# A nanobody against a HicA family toxin

The surface this nanobody covered was largely helical, with acidic side chains and a pair of leucines near the C-terminus, and a glutamate and an arginine from earlier in the chain. It belongs to a bacterial addiction module toxin of the HicA family.

Target sequence: MAKLPVISGAEAVKTFERAGWRRDRQRGSHVVMLKKGEMASLSVPQHRELAPGTLRSLIRAARMTVDEFADLL

Starting nanobody: QVQLQESGGGLVQAGSSLRLACAATGSDASPNPRGWYRQAPGKQRGMVAIIGKRGNQFYADSVKGRFTISRDNAKNTVYLQMNSLKPEDTATYYCHAREIERTKTRIKRIYYWGQGTQVTVSS

Structure prediction before any mutation:
């Protein structure tokens, strides 16, 4: 199982953008992202440091592996 | 310190092909992610293609099906094959490398950029 680095919400958003997700809107402290062809949206908290479980859940929701996400960081 | 040397840019007509190469020199030649970014005048630098640690390939939508990124680990070189070039592909192309520095308690990501090579596509 690949280890996840500790990253910010802003770094996560940039990484998902490289994976083809686009910012749709901001809801409070979360950035909502959409991708053409995907039914689900991502809600990325804008914390200085994302909890590892939160990041893993976002990666899964994006239908990515941890390795694929790490490649785009 | 990693140093990146791009080559293969030039002036070509629309529909032509070009192959960019980026040779890396430096201390640790681990198979870390490599990529190509581009910047046209008046625009921000944008991702074109990334090749991951295990060979997974990622492309910007605008180049999918036309561009192919590849890597030769023995030469520590990454390539971008650009087919069916269009005028909108005109930009300075930058090689991008991510390296990882590990300490006892932290993993630090370090990003390196080449000097850029100009690709100009005339109609």
């Amino acid at each position: 199982m690949a280890k996840l680095p500790v990253i910010s919400g802003a770094e996560a958003v940039k990484t998902f953008e490289r994976a083809g997700w686009r910012r749709d809107r901001q809801r409070g402290s979360h950035v909502v992202m959409l991708k053409k062809g995907e039914m689900a949206s991502l809600s990325v908290p804008q914390h200085r440091e994302l909890a590892p479980g939160t990041l893993r859940s976002l990666i899964r929701a994006a239908r990515m592996t941890v390795d694929e996400f790490a490649d785009l960081l | 310190q990693v140093q990146l040397q791009e080559s293969g840019g030039g002036l070509v007509q629309a529909g032509s092909s070009l192959r960019l190469a980026c040779a890396a020199t430096g201390s640790d030649a681990s198979p870390n992610p490599r990529g190509w970014y581009r910047q046209a005048p008046g625009k921000q630098r944008g991702m074109v293609a990334i090749i991951g640690k295990r060979g997974n390939q990622f492309y910007a939508d605008s180049v999918k099906g036309r561009f192919t990124i590849s890597r030769d680990n023995a030469k520590n070189t990454v390539y971008l094959q650009m087919n069916s070039l269009k005028p909108e592909d005109t930009a300075t192309y930058y090689c991008h490398a991510r390296e990882i520095e590990r300490t006892k308690t932290r993993i630090k990501r370090i990003y390196y950029w080449g000097q850029g090579t100009q690709v100009t596509v005339s109609s």

Every structure here, and every effect of a swap, was computed rather than measured. Numbering runs sequentially along each chain, without an antibody scheme.

At the outset, the nanobody's CDR2 lay against target Asp67, Glu68, Asp71 and Leu72, while CDR3 gathered around the target's last residue, Leu73. Each step altered the best nanobody so far, called the reference.

## 1. Arginine 98 to tryptophan

Against the reference, the arginine 98 to tryptophan variant lost heavily on predicted affinity. Arg98, in CDR3, had hydrogen-bonded to the backbone of target Ala70 and Leu73 and rested against Leu73. With tryptophan, no reliable binding arrangement emerged, probably because a rigid indole cannot replace arginine's fan of hydrogen-bond donors.

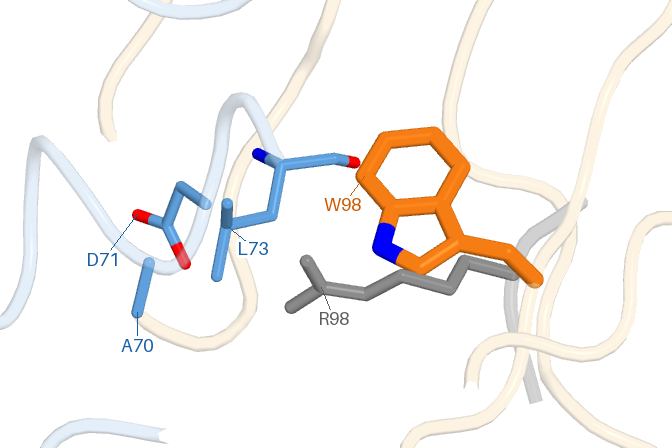
Arginine 98 to tryptophan, overlaid on the earlier pose, with the old side chain gray, the new one orange and target Ala70, Asp71 and Leu73 blue. The close-ups each come from a single predicted structure, whose polar contacts are dashed; the text counts only contacts that most of the models share.

## 2. Asparagine 56 to threonine, phenylalanine 58 to leucine

Asparagine 56 to threonine was assessed with phenylalanine 58 to leucine, and the verdict was a large predicted loss. In CDR2, Asn56 had only grazed target Glu68 and Asp71, whereas Phe58 covered both and Leu72. The variant could not be placed with confidence. Losing the broad ring seems the likelier cause, though neither swap was tested alone.

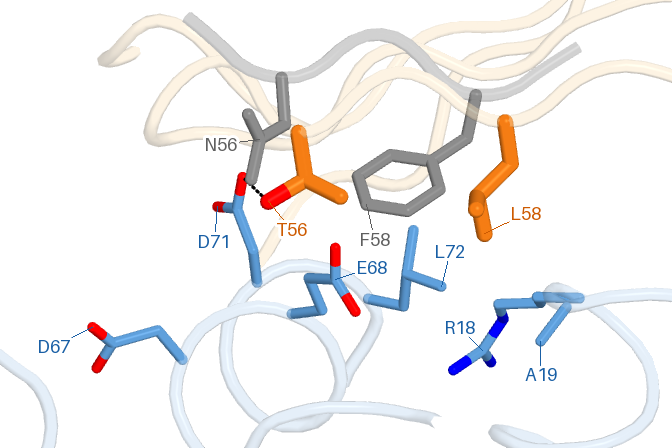
Asparagine 56 to threonine and phenylalanine 58 to leucine, with target Glu68, Asp71 and Leu72.

## 3. Proline 33 to lysine

The takeaway for proline 33 to lysine was that modelled binding deteriorated sharply. Pro33, in CDR1, had sat against target Asp71. Lysine might seem a natural partner for that acid, yet it gave no convincing complex, suggesting that proline's compactness or stiffness mattered more.

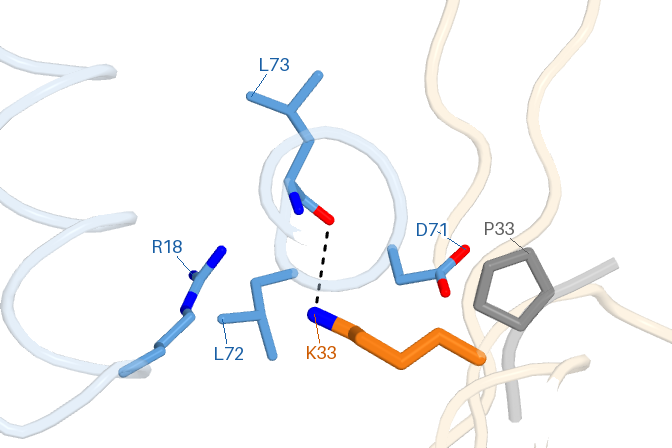
Proline 33 to lysine, with target Arg18, Asp71, Leu72 and Leu73.

## 4. Proline 33 to tyrosine

Consider proline 33 to tyrosine, which was predicted to worsen binding greatly. Replacing the small ring beside target Asp71 again left the nanobody's position uncertain. Tyrosine and lysine are both larger than proline and free the backbone, so crowding or a looser loop could explain both.

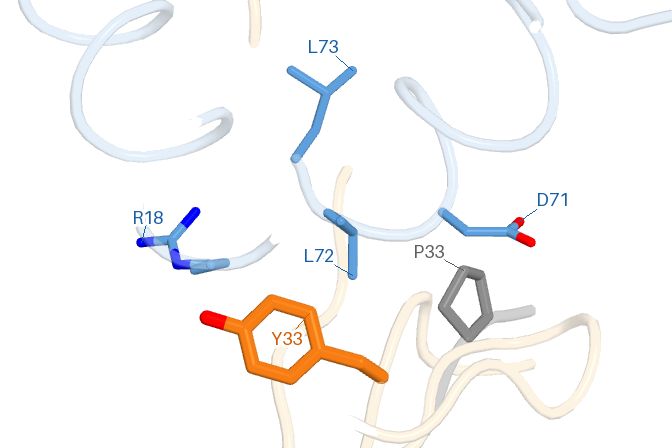
Proline 33 to tyrosine, with target Arg18, Asp71, Leu72 and Leu73.

## 5. Isoleucine 50 to leucine, phenylalanine 58 to arginine

The variant pairing isoleucine 50 to leucine with phenylalanine 58 to arginine fell far below the reference in predicted affinity. Both original CDR2 residues had leaned on target Leu72, and without them no dependable pose was found. Reshaping one hydrophobic contact and charging the other may have spoiled that cover, but the effects cannot be separated.

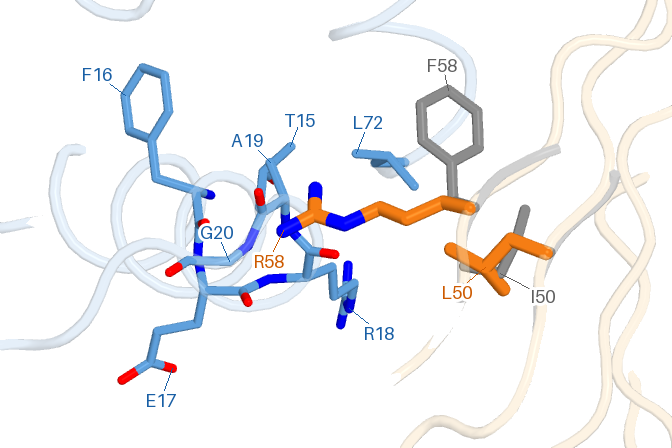
Isoleucine 50 to leucine and phenylalanine 58 to arginine, overlaid on the earlier pose, with target Arg18, Ala19 and Leu72.

## 6. Arginine 109 to glutamate

For arginine 109 to glutamate, the computed verdict was a large loss. Arg109, in CDR3, had formed a salt bridge with target Glu11 and touched Leu73. The variant had no clear docking position, plausibly because reversing the charge set two acids against each other.

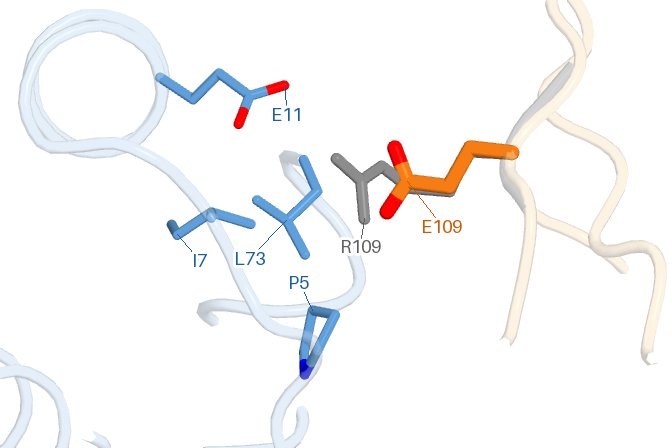
Arginine 109 to glutamate, overlaid on the earlier pose, with target Pro5, Ile7, Glu11 and Leu73.

## 7. Lysine 104 to alanine, isoleucine 107 to glutamine

The upshot of lysine 104 to alanine with isoleucine 107 to glutamine was that predicted binding improved. Neither CDR3 position had made a lasting contact; afterwards Ala104 still made none, and Gln107 merely brushed target Lys3.

Elsewhere, nanobody Asn56 gained a hydrogen bond to target Glu68, Arg106 met target Val6, and Tyr111 hydrogen-bonded to the backbone of target Leu73, while Phe58 left target Asp71. The loops may have settled differently, but the contacts do not show how, or which swap mattered. Both were carried forward.

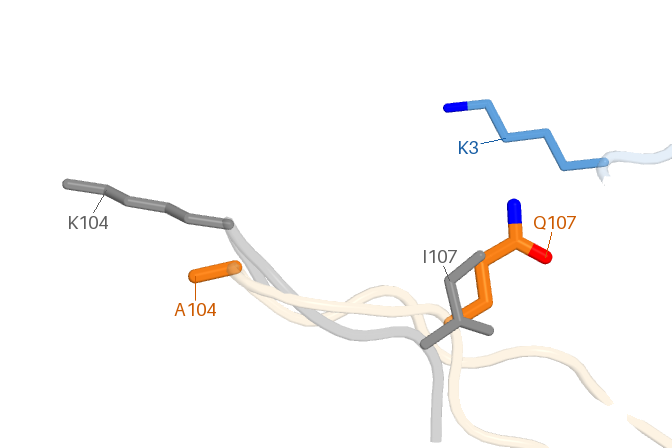
Lysine 104 to alanine and isoleucine 107 to glutamine, with target Lys3.

## 8. Arginine 98 to glycine

Take arginine 98 to glycine, which greatly weakened modelled binding. In the new reference, Arg98 lay against target Leu73 and hydrogen-bonded to the backbone of Asp71 and Leu73, despite the nearby positive charge of target Arg18. Glycine removed that repulsion but yielded no trustworthy complex. As with tryptophan, the missing hydrogen bonds offer a reasonable explanation.

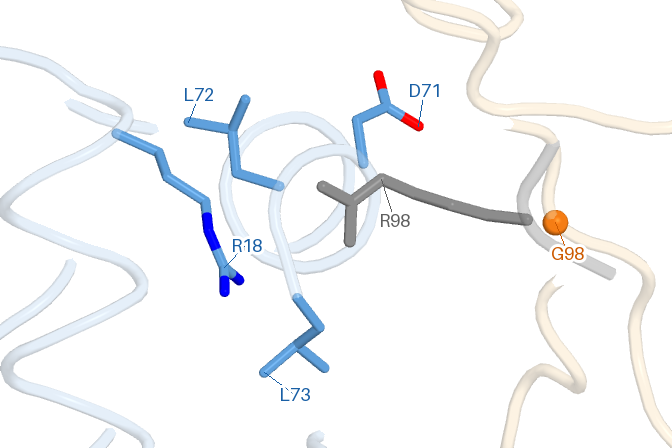
Arginine 98 to glycine, overlaid on the earlier pose, with target Arg18, Asp71 and Leu73.

## 9. Glycine 52 to asparagine

Against the reference, the glycine 52 to asparagine variant lost badly on expected affinity. Gly52, in CDR2, had only skimmed target Asp71, yet replacing it left the pose unresolved. There may be no room for a side chain here, or the loop may need glycine's backbone freedom.

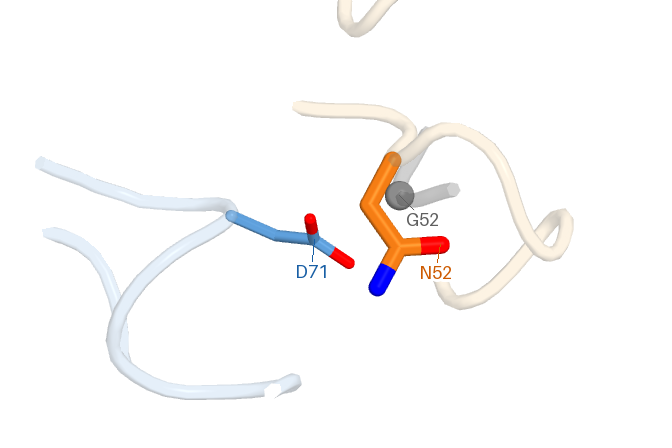
Glycine 52 to asparagine, with target Asp71.

## 10. Asparagine 56 to lysine

Asparagine 56 to lysine was assessed, and the verdict was a predicted gain. Asn56 had touched and hydrogen-bonded to target Glu68; Lys56 made a salt bridge with it instead. A flexible, positive side chain presumably suited this acidic helix better, and the swap joined the reference.

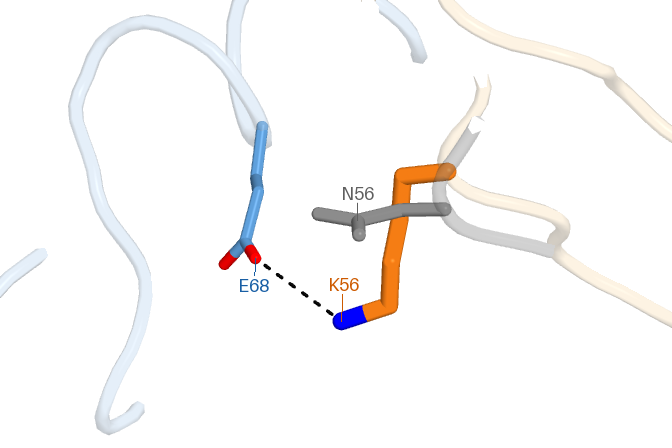
Asparagine 56 to lysine, with target Glu68.

## 11. Glycine 52 to asparagine, alongside Lys56

The takeaway for glycine 52 to asparagine, now with Lys56 present, was that computed binding again deteriorated steeply. Glycine's light touch on target Asp71 gave way to an ill-defined complex. The nearby salt bridge apparently did nothing to ease the constraint on this position.

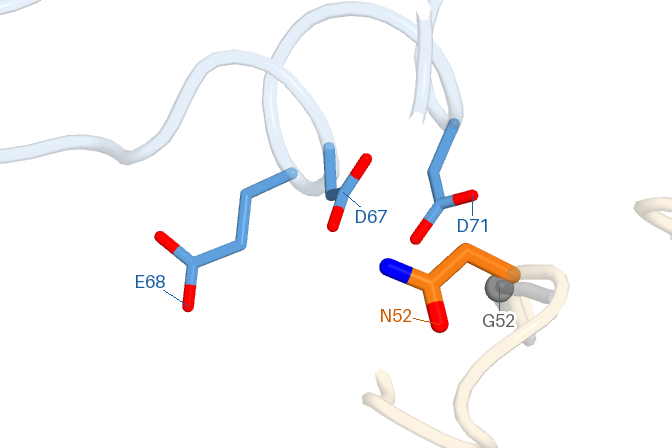
Glycine 52 to asparagine, overlaid on the earlier pose, with target Asp67, Glu68 and Asp71.

## 12. Phenylalanine 58 to tyrosine

Consider phenylalanine 58 to tyrosine, which was predicted to improve binding. The ring stayed against target Glu68 and Leu72, regained contact with Asp71 and added a hydrogen bond to it. Tyrosine keeps the aromatic face while offering a hydroxyl, which evidently outweighed two losses: a salt bridge from nanobody Asp61 to target Arg22, and the bond from nanobody Tyr111 to the backbone of target Leu73. Tyr58 was kept.

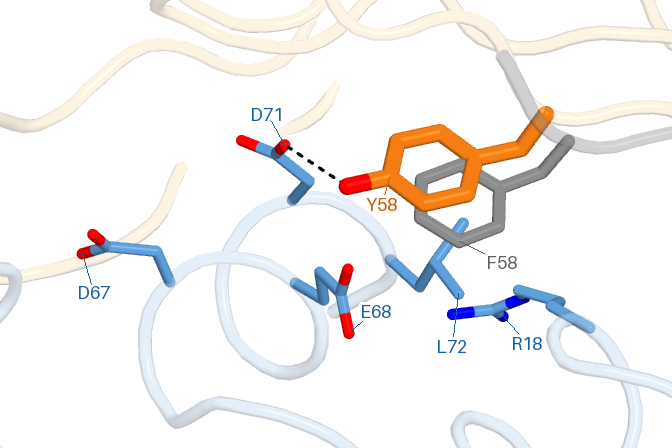
Phenylalanine 58 to tyrosine, with target Glu68, Asp71 and Leu72.

## 13. Isoleucine 50 to aspartate

The isoleucine 50 to aspartate variant trailed the reference by a wide margin in predicted affinity. Ile50 had covered target Leu72, but Asp50 lay against target Arg18 and the nanobody shifted. Its Arg34 and Lys53 found new hydrogen bonds to the target backbone, while Tyr37 lost its bond to target Arg18 and Lys56 lost its salt bridge to target Glu68. A carboxylate was probably a poor neighbour for the leucine.

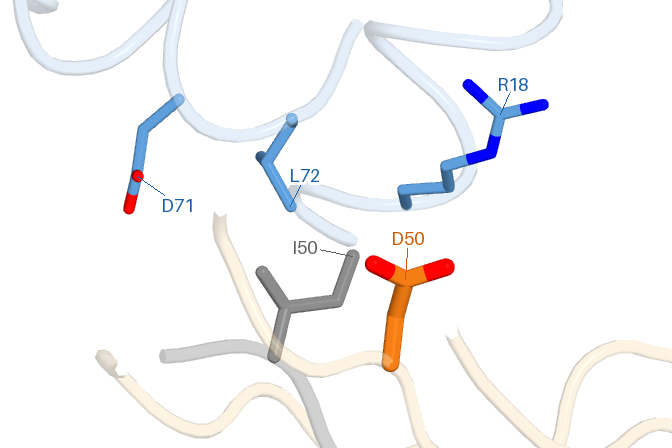
Isoleucine 50 to aspartate, with target Arg18, Asp71 and Leu72.

## 14. Tyrosine 58 to lysine

For tyrosine 58 to lysine, the modelled verdict was a severe loss. Tyr58 had spanned target Glu68, Asp71 and Leu72 and hydrogen-bonded to Asp71; lysine produced no credible pose. Even beside two acids, positive charge seemed no substitute for a flat ring.

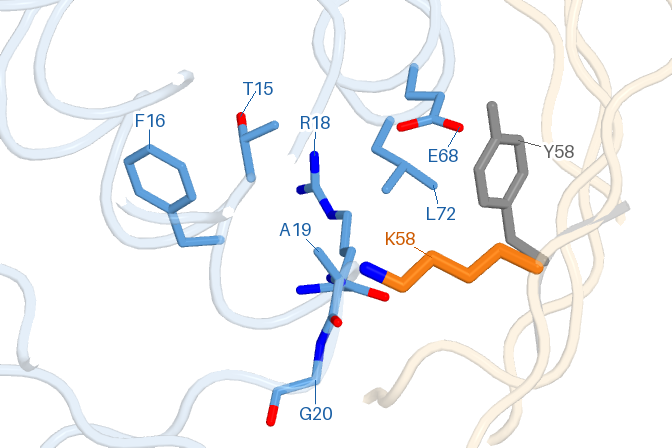
Tyrosine 58 to lysine, overlaid on the earlier pose, with target Arg18, Glu68 and Leu72.

## 15. Isoleucine 50 to valine, lysine 56 to serine

The upshot of isoleucine 50 to valine with lysine 56 to serine was that predicted binding declined. Val50 still reached target Leu72 and added Arg18, but Ser56 gave up the salt bridge to target Glu68 and scarcely met Asp71. The pose moved: nanobody Pro33 picked up target Leu72, while Arg98 lost its bond to target Ala70 and Tyr111 left target Leu73. Either the lost charge or the smaller hydrophobic group could have contributed.

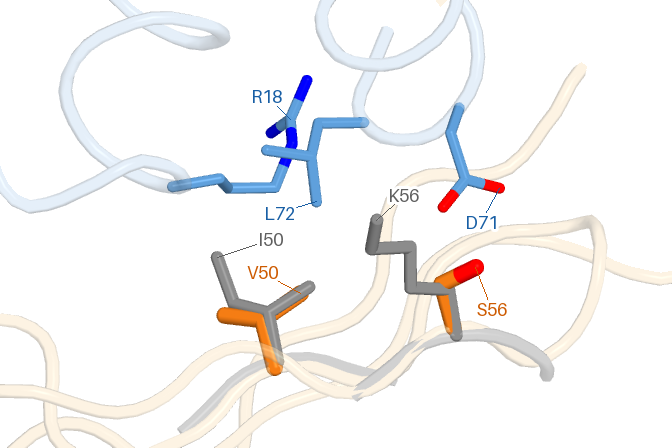
Isoleucine 50 to valine and lysine 56 to serine, with the old nanobody overlaid on the new pose beside target Arg18, Asp71 and Leu72.

## 16. Arginine 54 to asparagine, tyrosine 58 to histidine

Take arginine 54 to asparagine with tyrosine 58 to histidine, which made expected binding much worse. In CDR2, Arg54's salt bridge to target Asp67 dwindled to a glancing contact, whereas His58 retained tyrosine's partners and its hydrogen bond. That points toward the salt bridge, although the smaller ring cannot be cleared.

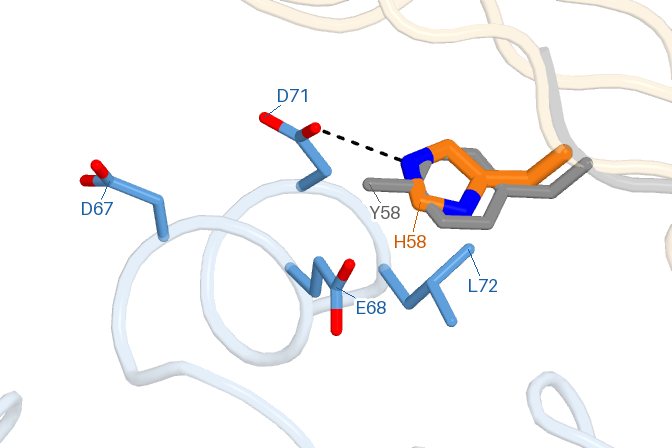
Tyrosine 58 to histidine, with target Asp67, Glu68, Asp71 and Leu72.

## The final design and what the target wants

The best design came from step 12 and carried Lys56, Tyr58, Ala104 and Gln107. It was predicted to bind far better than the start, with a confidently modelled interface.

Final nanobody: QVQLQESGGGLVQAGSSLRLACAATGSDASPNPRGWYRQAPGKQRGMVAIIGKRGKQYYADSVKGRFTISRDNAKNTVYLQMNSLKPEDTATYYCHAREIERTATRQKRIYYWGQGTQVTVSS

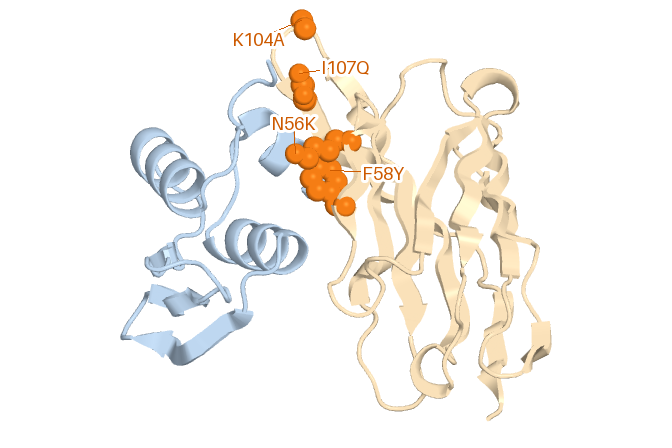
The final complex, with the target pale blue, the nanobody pale orange and side chains that differ from the start as orange spheres.

The predictions favor positive nanobody side chains facing the target's acids: Lys56 at Glu68, Arg109 at Glu11 and probably Arg54 at Asp67. They also favor arginine at 98 to hold the target's C-terminal backbone. Over target Leu72, they prefer hydrophobic isoleucine at 50 and an aromatic ring at 58, best of those tried a tyrosine that also bonds to target Asp71. Nanobody Ala104 and Gln107 are supported only as a pair.

They argue against enlarging the nanobody's Pro33 or Gly52, putting acids at 50 or 109, or trading the ring at 58 for a positive charge.